Refining a nanobody against a 2Fe-2S cluster protein

The target was a 2Fe-2S iron-sulfur cluster binding domain-containing protein from Gammaproteobacteria. All structures and binding effects described here come from computation, not measurement.

Target sequence: MPSITYIKADNEEITLNVPSGMTLMHGATLNNIDGLLAECGGAMICATCHCYIDQQFVNKIKPASAGERDKLRIVNTPMPNSRLACQIPVTEAIEGIRVYLPASQVLNR

Starting nanobody: QVQLQESGGGLVQAGGSLRLSCVASGRTSSSYIKVWFRQAPGKERKFVAAINSRRAYYAESVKGRFTISRDNAKNTVHLQMNSLKPEDTAVYYCHSLDTTGGLDYWGKGTQVTVSS

Here is the predicted structure of the unmutated complex.
Amino acid sequence: MPSITYIKADNEEITLNVPSGMTLMHGATLNNIDGLLAECGGAMICATCHCYIDQQFVNKIKPASAGERDKLRIVNTPMPNSRLACQIPVTEAIEGIRVYLPASQVLNR
Amino acid sequence: QVQLQESGGGLVQAGGSLRLSCVASGRTSSSYIKVWFRQAPGKERKFVAAINSRRAYYAESVKGRFTISRDNAKNTVHLQMNSLKPEDTAVYYCHSLDTTGGLDYWGKGTQVTVSS
Repeated sequence: MPSITYIKADNEEITLNVPSGMTLMHGATLNNIDGLLAECGGAMICATCHCYIDQQFVNKIKPASAGERDKLRIVNTPMPNSRLACQIPVTEAIEGIRVYLPASQVLNR
Repeated sequence: QVQLQESGGGLVQAGGSLRLSCVASGRTSSSYIKVWFRQAPGKERKFVAAINSRRAYYAESVKGRFTISRDNAKNTVHLQMNSLKPEDTAVYYCHSLDTTGGLDYWGKGTQVTVSS
């Protein structure tokens, strides 16, 4: 199982082992990590699973689709490394990935 | 050590229903995440559904047709499978996950075969 570290907005780090085939959203929300809401359960309609991907891993994950990029426009504090956690499958290629959680999932409308 | 035993698989006509069960024994915890995976012949093992104390998630291919539930008093997790399709044919594996301890447990699997 790949190891994934979630870094909360207060800099608390939580490291979990998550099976390949699940997503970064599943790892966080099924372990009750604050900072991801995922209100739509990963359907990519709510944009409340916003996270920032460590630059070392940006090229090791599936690129954002056009639909994901559209949703990322309304997340709180979007950055070039912003992703929706529900769209990032856990694979062996992301072993040791660091995933930064924003302070808020309130959308920027 | 946790041991997992699946049951409820079998042969069913397309459009039919099956209910899978997974009973855990040994050092179990209600904080463990319960997951169903499936593996068709020659394919990678794929996520089907997961549940913890608060939330359930489903693969898109089964959403609306499958329902995961758990009975913590009996250390059992269920997968209700409705409107079955031939594409659902696979070995279904129960998985119990302690992500903080880095421990996971797998059942031996139960075969589901959906005829057209």

Residues are numbered sequentially along each chain, without an antibody numbering scheme. The starting binder sat against a target helix and its neighbouring loops. Binder I33, N52 and Y57 surrounded target L30, while V35 and framework residues F37 and F47 covered target M22. CDR3 reached target M1, L16, N17, P19 and N31. Every replacement below was in the binder, and each candidate was built from the best design so far.

1. I33->S + V35->D + R54->E + R55->H. In CDR1, I33 had rested on target L30 and V35 on M22. In CDR2, R54 had grazed target N32 and R55 had hydrogen-bonded to the L37 and A38 backbone. Predicted binding deteriorated sharply, and no reliable pose emerged. Polar or charged groups probably suited the hydrophobic patch poorly.

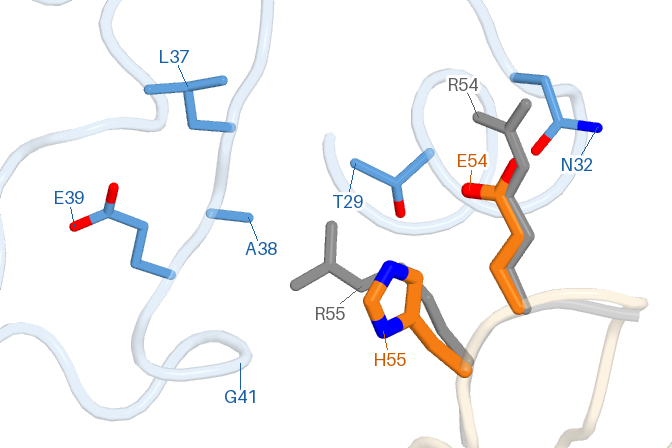
R55->H and R54->E overlaid on the earlier pose near target N32, L37 and A38, with old side chains gray, new ones orange and target residues blue. Throughout, dashed lines are the polar contacts of just the one model drawn; the text goes by what most predictions agree on, which may be fewer bonds.

2. Y57->T. This CDR2 tyrosine had lain against target M25, H26, T29, L30 and G41, hydrogen-bonding to T29. Predicted binding strength was lower than for the starting design. Threonine reached only target L30, and new contacts from binder A50 and K63 apparently could not make up for the ring's broad coverage.

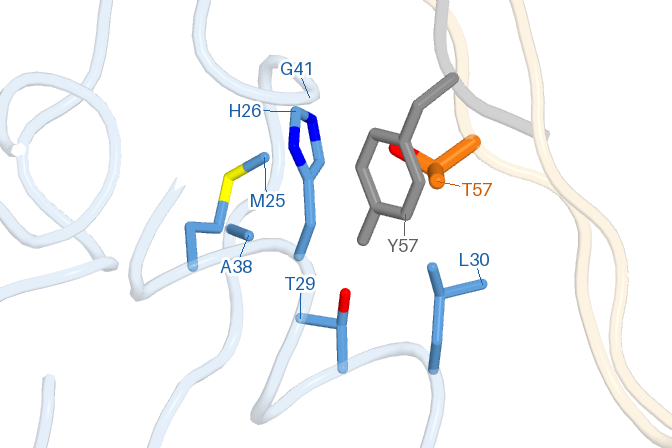
Y57->T beside target M25, H26, T29 and L30.

3. T28->I + T99->G + L103->K + D104->E. T28 in CDR1 had no steady contact. In CDR3, T99 had touched target L16, N17 and N31, hydrogen-bonding to the last two, while L103 had brushed target M1 and D104 had rested on it. The replacements enhanced predicted affinity and were carried forward. G99 kept the backbone bond to target N17, T100 took over L16, and E104 stayed on M1. I28 and K103 made no steady contact. The loop may have settled better, but no single change could be credited.

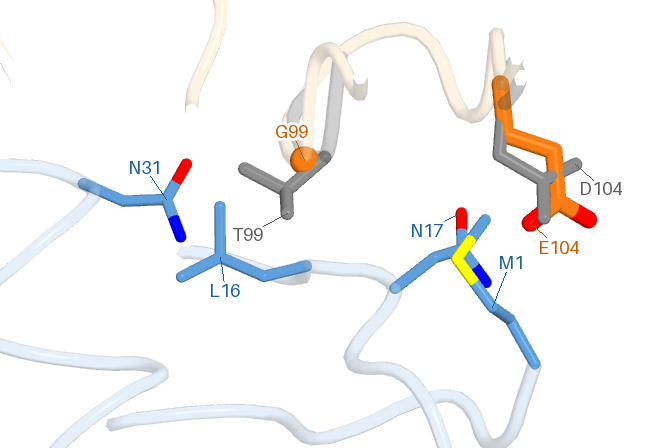
T99->G and D104->E with target M1, L16, N17 and N31.

4. I33->L + N52->G + R54->K + H95->R. I33 and N52 had flanked target L30, with N52 hydrogen-bonding to its backbone and to N32. R54 had touched target N32, and H95 in CDR3 had grazed P19. Modelled binding deteriorated severely, leaving no dependable pose. Glycine cannot make asparagine's side-chain bonds, one possible cause.

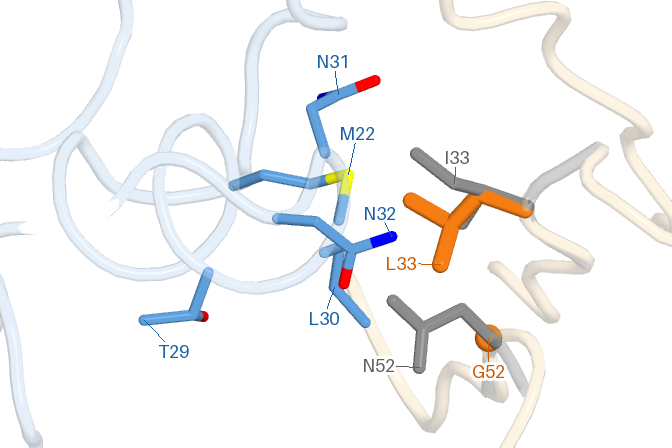
I33->L and N52->G overlaid on the earlier pose around target L30 and N32.

5. I33->F + A50->F + L97->D + G99->M. I33 had contacted target L30, and A50 in CDR2 had skimmed M22 and L30. L97 had covered target P19, and G99 had bonded to the N17 backbone. Predicted binding strength was far lower, with no convincing pose. Two new rings may have crowded target L30, and aspartate was an unlikely partner for proline.

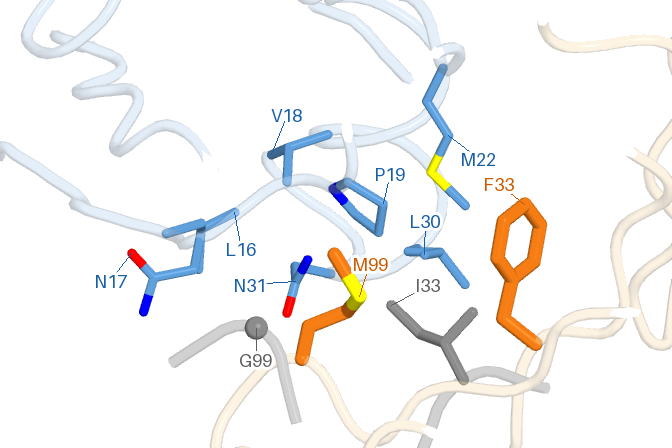
G99->M and I33->F near target N17, P19, M22 and L30.

6. R54->S + L97->D + G102->S. R54 had leaned on target N32 and L97 on P19, while G102 in CDR3 had brushed M1 and N17. The set greatly reduced predicted affinity, and the pose became uncertain. Aspartate at 97 was again a suspect, since burying a charge against nonpolar atoms is costly.

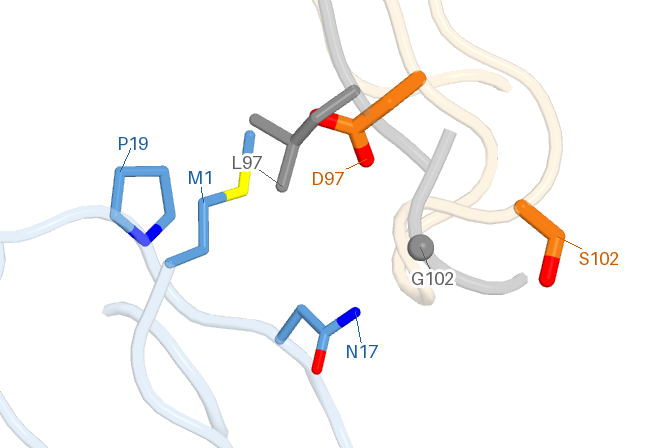
L97->D and G102->S beside target M1, N17 and P19.

7. I51->L + R54->Y + Y57->E. I51 in CDR2 had grazed target L30, R54 had touched N32, and Y57 had spanned the helix. Computed binding deteriorated steeply. The pose shifted, L51 made no steady contact, and Y54 stayed on target N32. E57 kept target L30 and the T29 hydrogen bond but lost M25, H26 and G41, suggesting that the bond could not stand in for the ring.

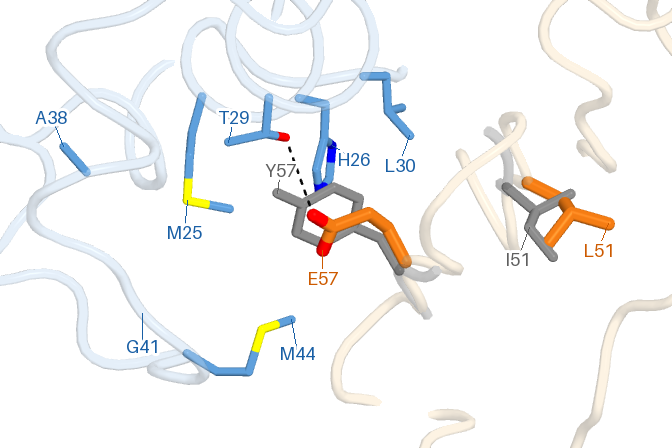
Y57->E and I51->L with target M25, H26, T29 and L30.

8. G101->E. This CDR3 glycine had no steady target contact. Predicted binding strength was higher than for the best design so far, and E101 was kept. It only brushed target N17, but G99 gained another hydrogen bond to that residue. Replacing a flexible glycine may have steadied the loop.

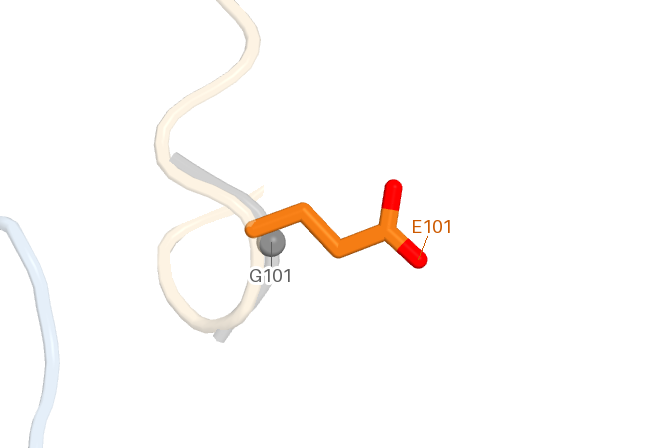
G101->E, with no target residue near enough to draw.

9. N52->M + R54->I + Y57->H + G99->S. N52 had bonded to the target L30 backbone, R54 had touched N32, Y57 had covered the helix, and G99 had bonded to N17. Together the replacements cut predicted affinity drastically, and no trustworthy pose remained. Losing asparagine's amide while shrinking the ring at 57 plausibly weakened the grip on the helix.

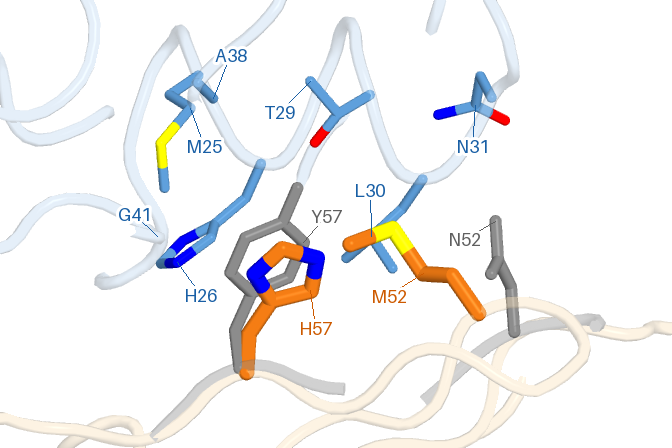
Y57->H and N52->M overlaid on the earlier pose by target H26, T29 and L30.

10. I51->R + N52->Y + T100->D. I51 had skimmed target L30, N52 had bonded to its backbone, and T100 had rested on L16. Predicted binding deteriorated heavily, without a settled pose. Tyrosine may have been too large for asparagine's place, though either new charge could also have contributed.

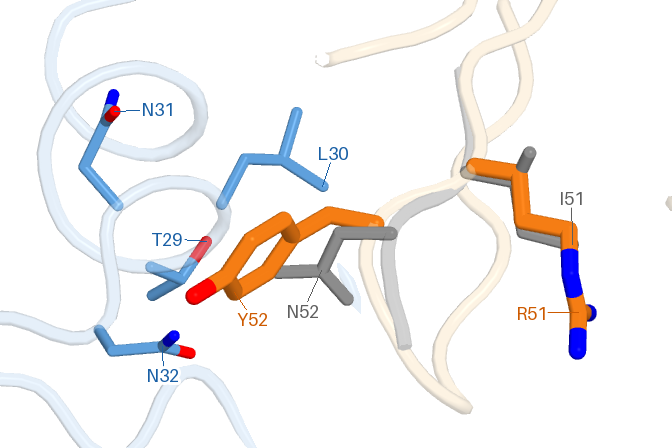
N52->Y and I51->R overlaid on the earlier pose near target L30 and N32.

11. A50->P + Y57->F + G102->T. A50 had lightly touched target M22 and L30, Y57 had covered the helix and bonded to T29, and G102 had grazed M1 and N17. Modelled binding strength was much lower. P50 pressed on target M22 and L30, T102 brushed N17, and F57 kept the ring's contacts without the hydrogen bond. Binder F37 lost target M22. The missing hydroxyl or a backbone strained by proline could have been responsible.

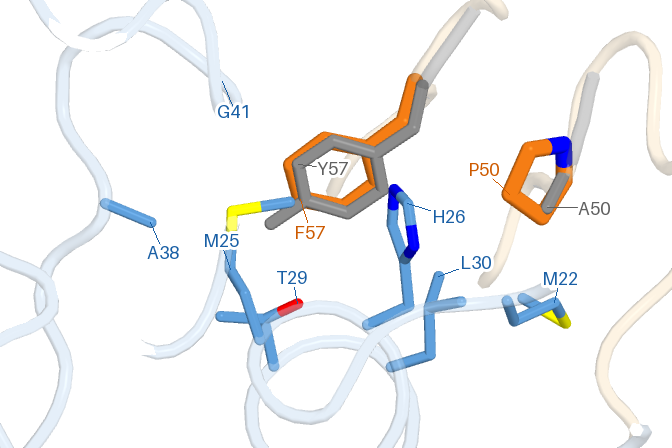
Y57->F and A50->P with target M22, H26, T29 and L30.

12. R55->L + G102->H + E104->F. R55 had touched target T29 and bonded to the L37 backbone, G102 had brushed M1 and N17, and E104 had contacted M1. The combination strongly reduced predicted affinity and gave no reliable pose. Two bulky side chains may have crowded the target's N-terminus.

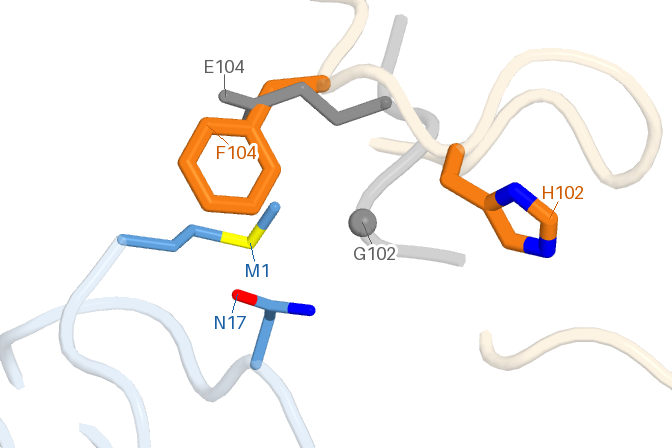
E104->F and G102->H overlaid on the earlier pose beside target M1 and N17.

13. R55->K. The arginine had lain on target T29 and bonded to the L37 backbone. Predicted binding held steady, and the change was not kept. Lysine lost both contacts and merely grazed target L30, so they seemed dispensable, at least with the positive charge retained.

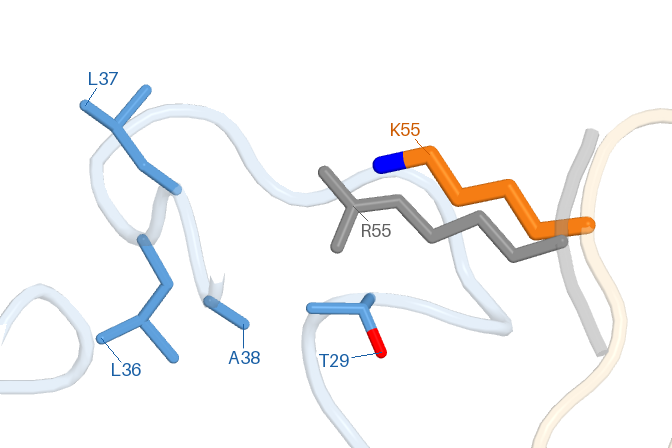
R55->K near target T29, L37 and A38.

14. S53->T. This CDR2 serine had no steady target contact. Computed binding strength was about level with the best design so far, which stayed unchanged. Threonine made no steady contact either, so its extra methyl probably had nothing to meet.

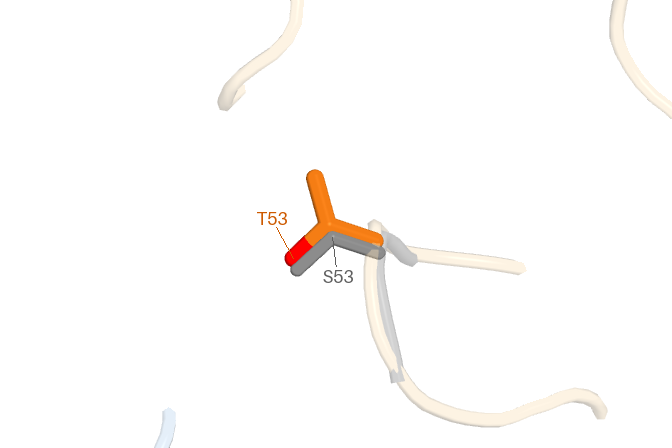
S53->T, with no target residue within drawing range.

15. K34->R + R55->K + L97->F. K34 in CDR1 had no steady contact, R55 had engaged target T29 and L37, and L97 had covered M1 and P19. The replacements enhanced predicted affinity and were carried forward. F97 added target M22 to leucine's contacts, although F37 lost P19 and G99 lost its extra bond to N17. R34 stayed off the target, and K55, neutral alone, made only glancing contacts. The larger hydrophobic ring was the likeliest contributor, but it was not tested separately.

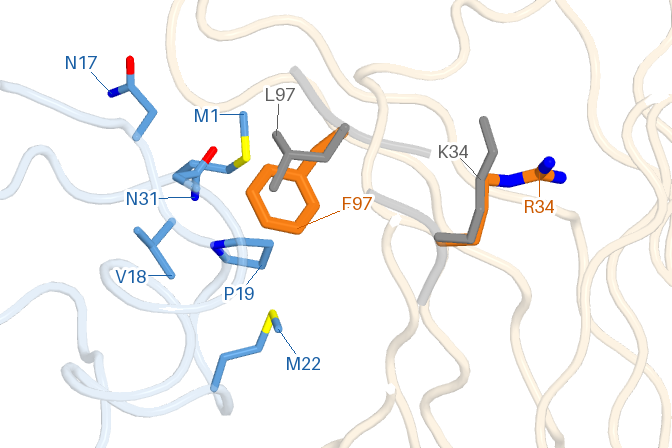
L97->F and K34->R with target M1, P19 and M22.

16. V35->R + Y57->S + F97->L + T100->R. V35 had touched target M22, Y57 the helix, and F97 the M1, P19 and M22 patch, while T100 had grazed L16. Predicted binding deteriorated sharply, with no credible pose. Removing both rings and putting a charge against target M22 probably undermined the nonpolar core.

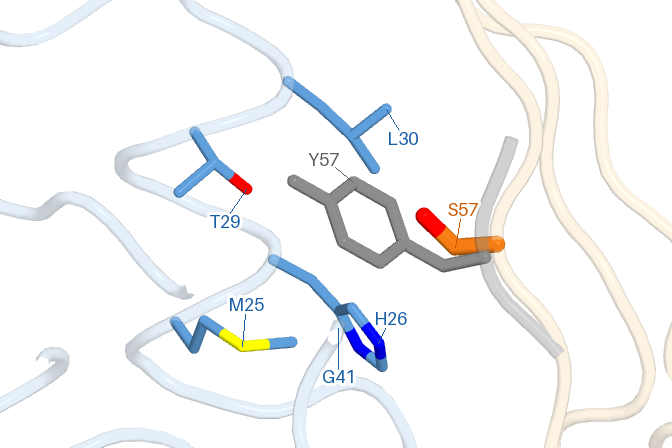
Y57->S overlaid on the earlier pose against target M25, H26, T29 and L30.

17. D98->L. This CDR3 aspartate had no steady target contact. Predicted binding strength was essentially level, and the replacement was not adopted. T100 settled closer to target L16, but leucine itself found no partner, suggesting that this side chain mattered little.

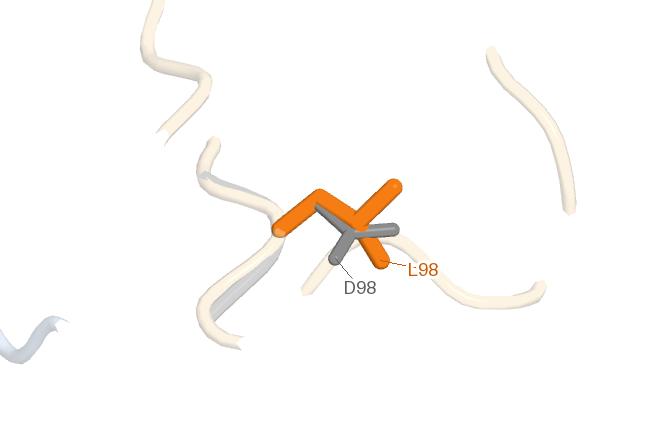
D98->L, with no target residue close enough to show.

18. R54->L + K55->R + F97->K + G99->H. R54 had hydrogen-bonded to target N32, and K55 had skimmed T29, L30 and N32. F97 had covered target M1, P19 and M22, and G99 had bonded to N17. The set greatly reduced predicted affinity, and the pose was unresolved. Lysine at 97, like aspartate earlier, probably clashed chemically with the hydrophobic patch.

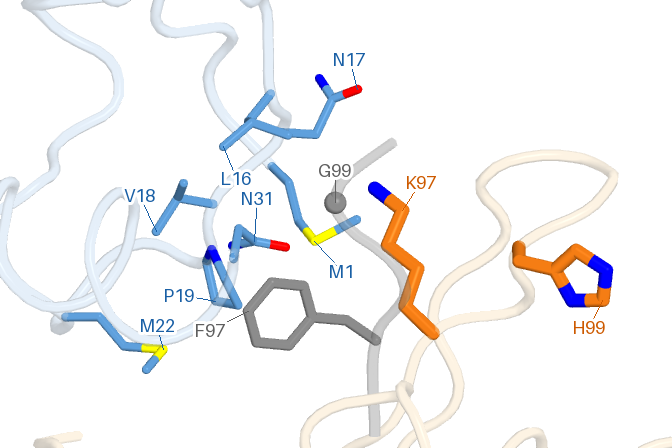
F97->K and G99->H overlaid on the earlier pose near target M1, N17, P19 and M22.

19. S31->D + D98->L + T100->S. S31 in CDR1 and D98 had no steady contacts, and T100 had brushed target L16. Modelled binding held steady, and nothing was carried forward. D31 and L98 stayed clear while S100 still grazed target L16, consistent with peripheral positions.

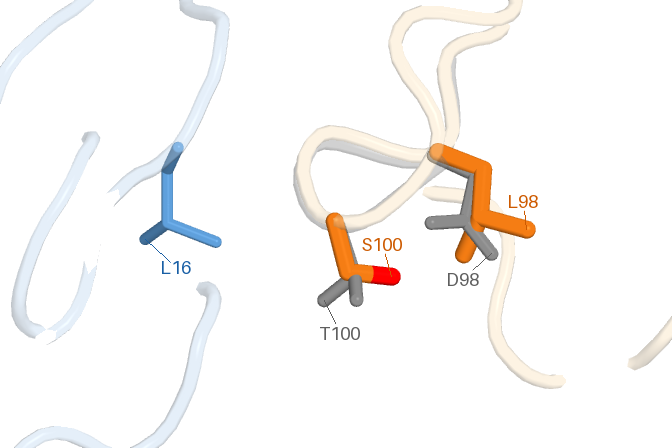
T100->S and D98->L beside target L16.

Candidate 15 was the best overall, with a confidently modelled interface and far better predicted binding than the start. It carried T28->I + K34->R + R55->K + L97->F + T99->G + G101->E + L103->K + D104->E.

Final nanobody: QVQLQESGGGLVQAGGSLRLSCVASGRISSSYIRVWFRQAPGKERKFVAAINSRKAYYAESVKGRFTISRDNAKNTVHLQMNSLKPEDTAVYYCHSFDGTEGKEYWGKGTQVTVSS

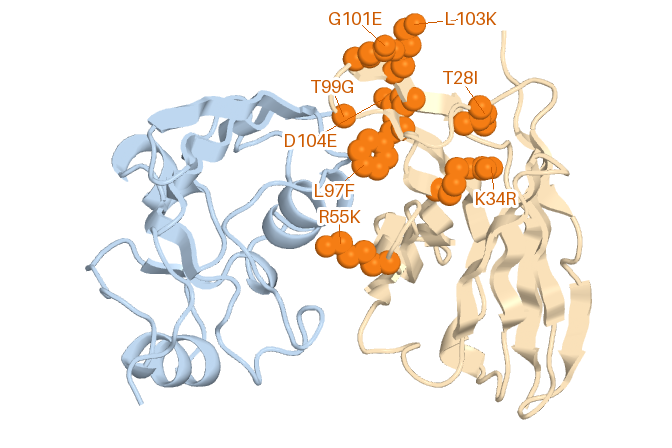
The final complex, with the target pale blue, the binder pale orange and side chains that differ from the start as orange spheres.

The predictions favored nonpolar coverage of target P19, M22 and L30, supplied by binder I33, V35, F37, F47 and F97. They favored tyrosine at 57, lying across the target helix and bonding to T29, and asparagine at 52, bonding to the target L30 backbone. In CDR3 they favored glutamate at 101 and a backbone bond from position 99 to target N17, with E104 resting on M1. Binder positions 31, 53, 55, 98 and 100 tolerated some changes.

The predictions argued against charges at binder 35 or 97, smaller residues at 57, replacing N52, and added bulk at 50 or 102. Apart from Y57->T, those warnings came from combined replacements, so the role of each remains an inference.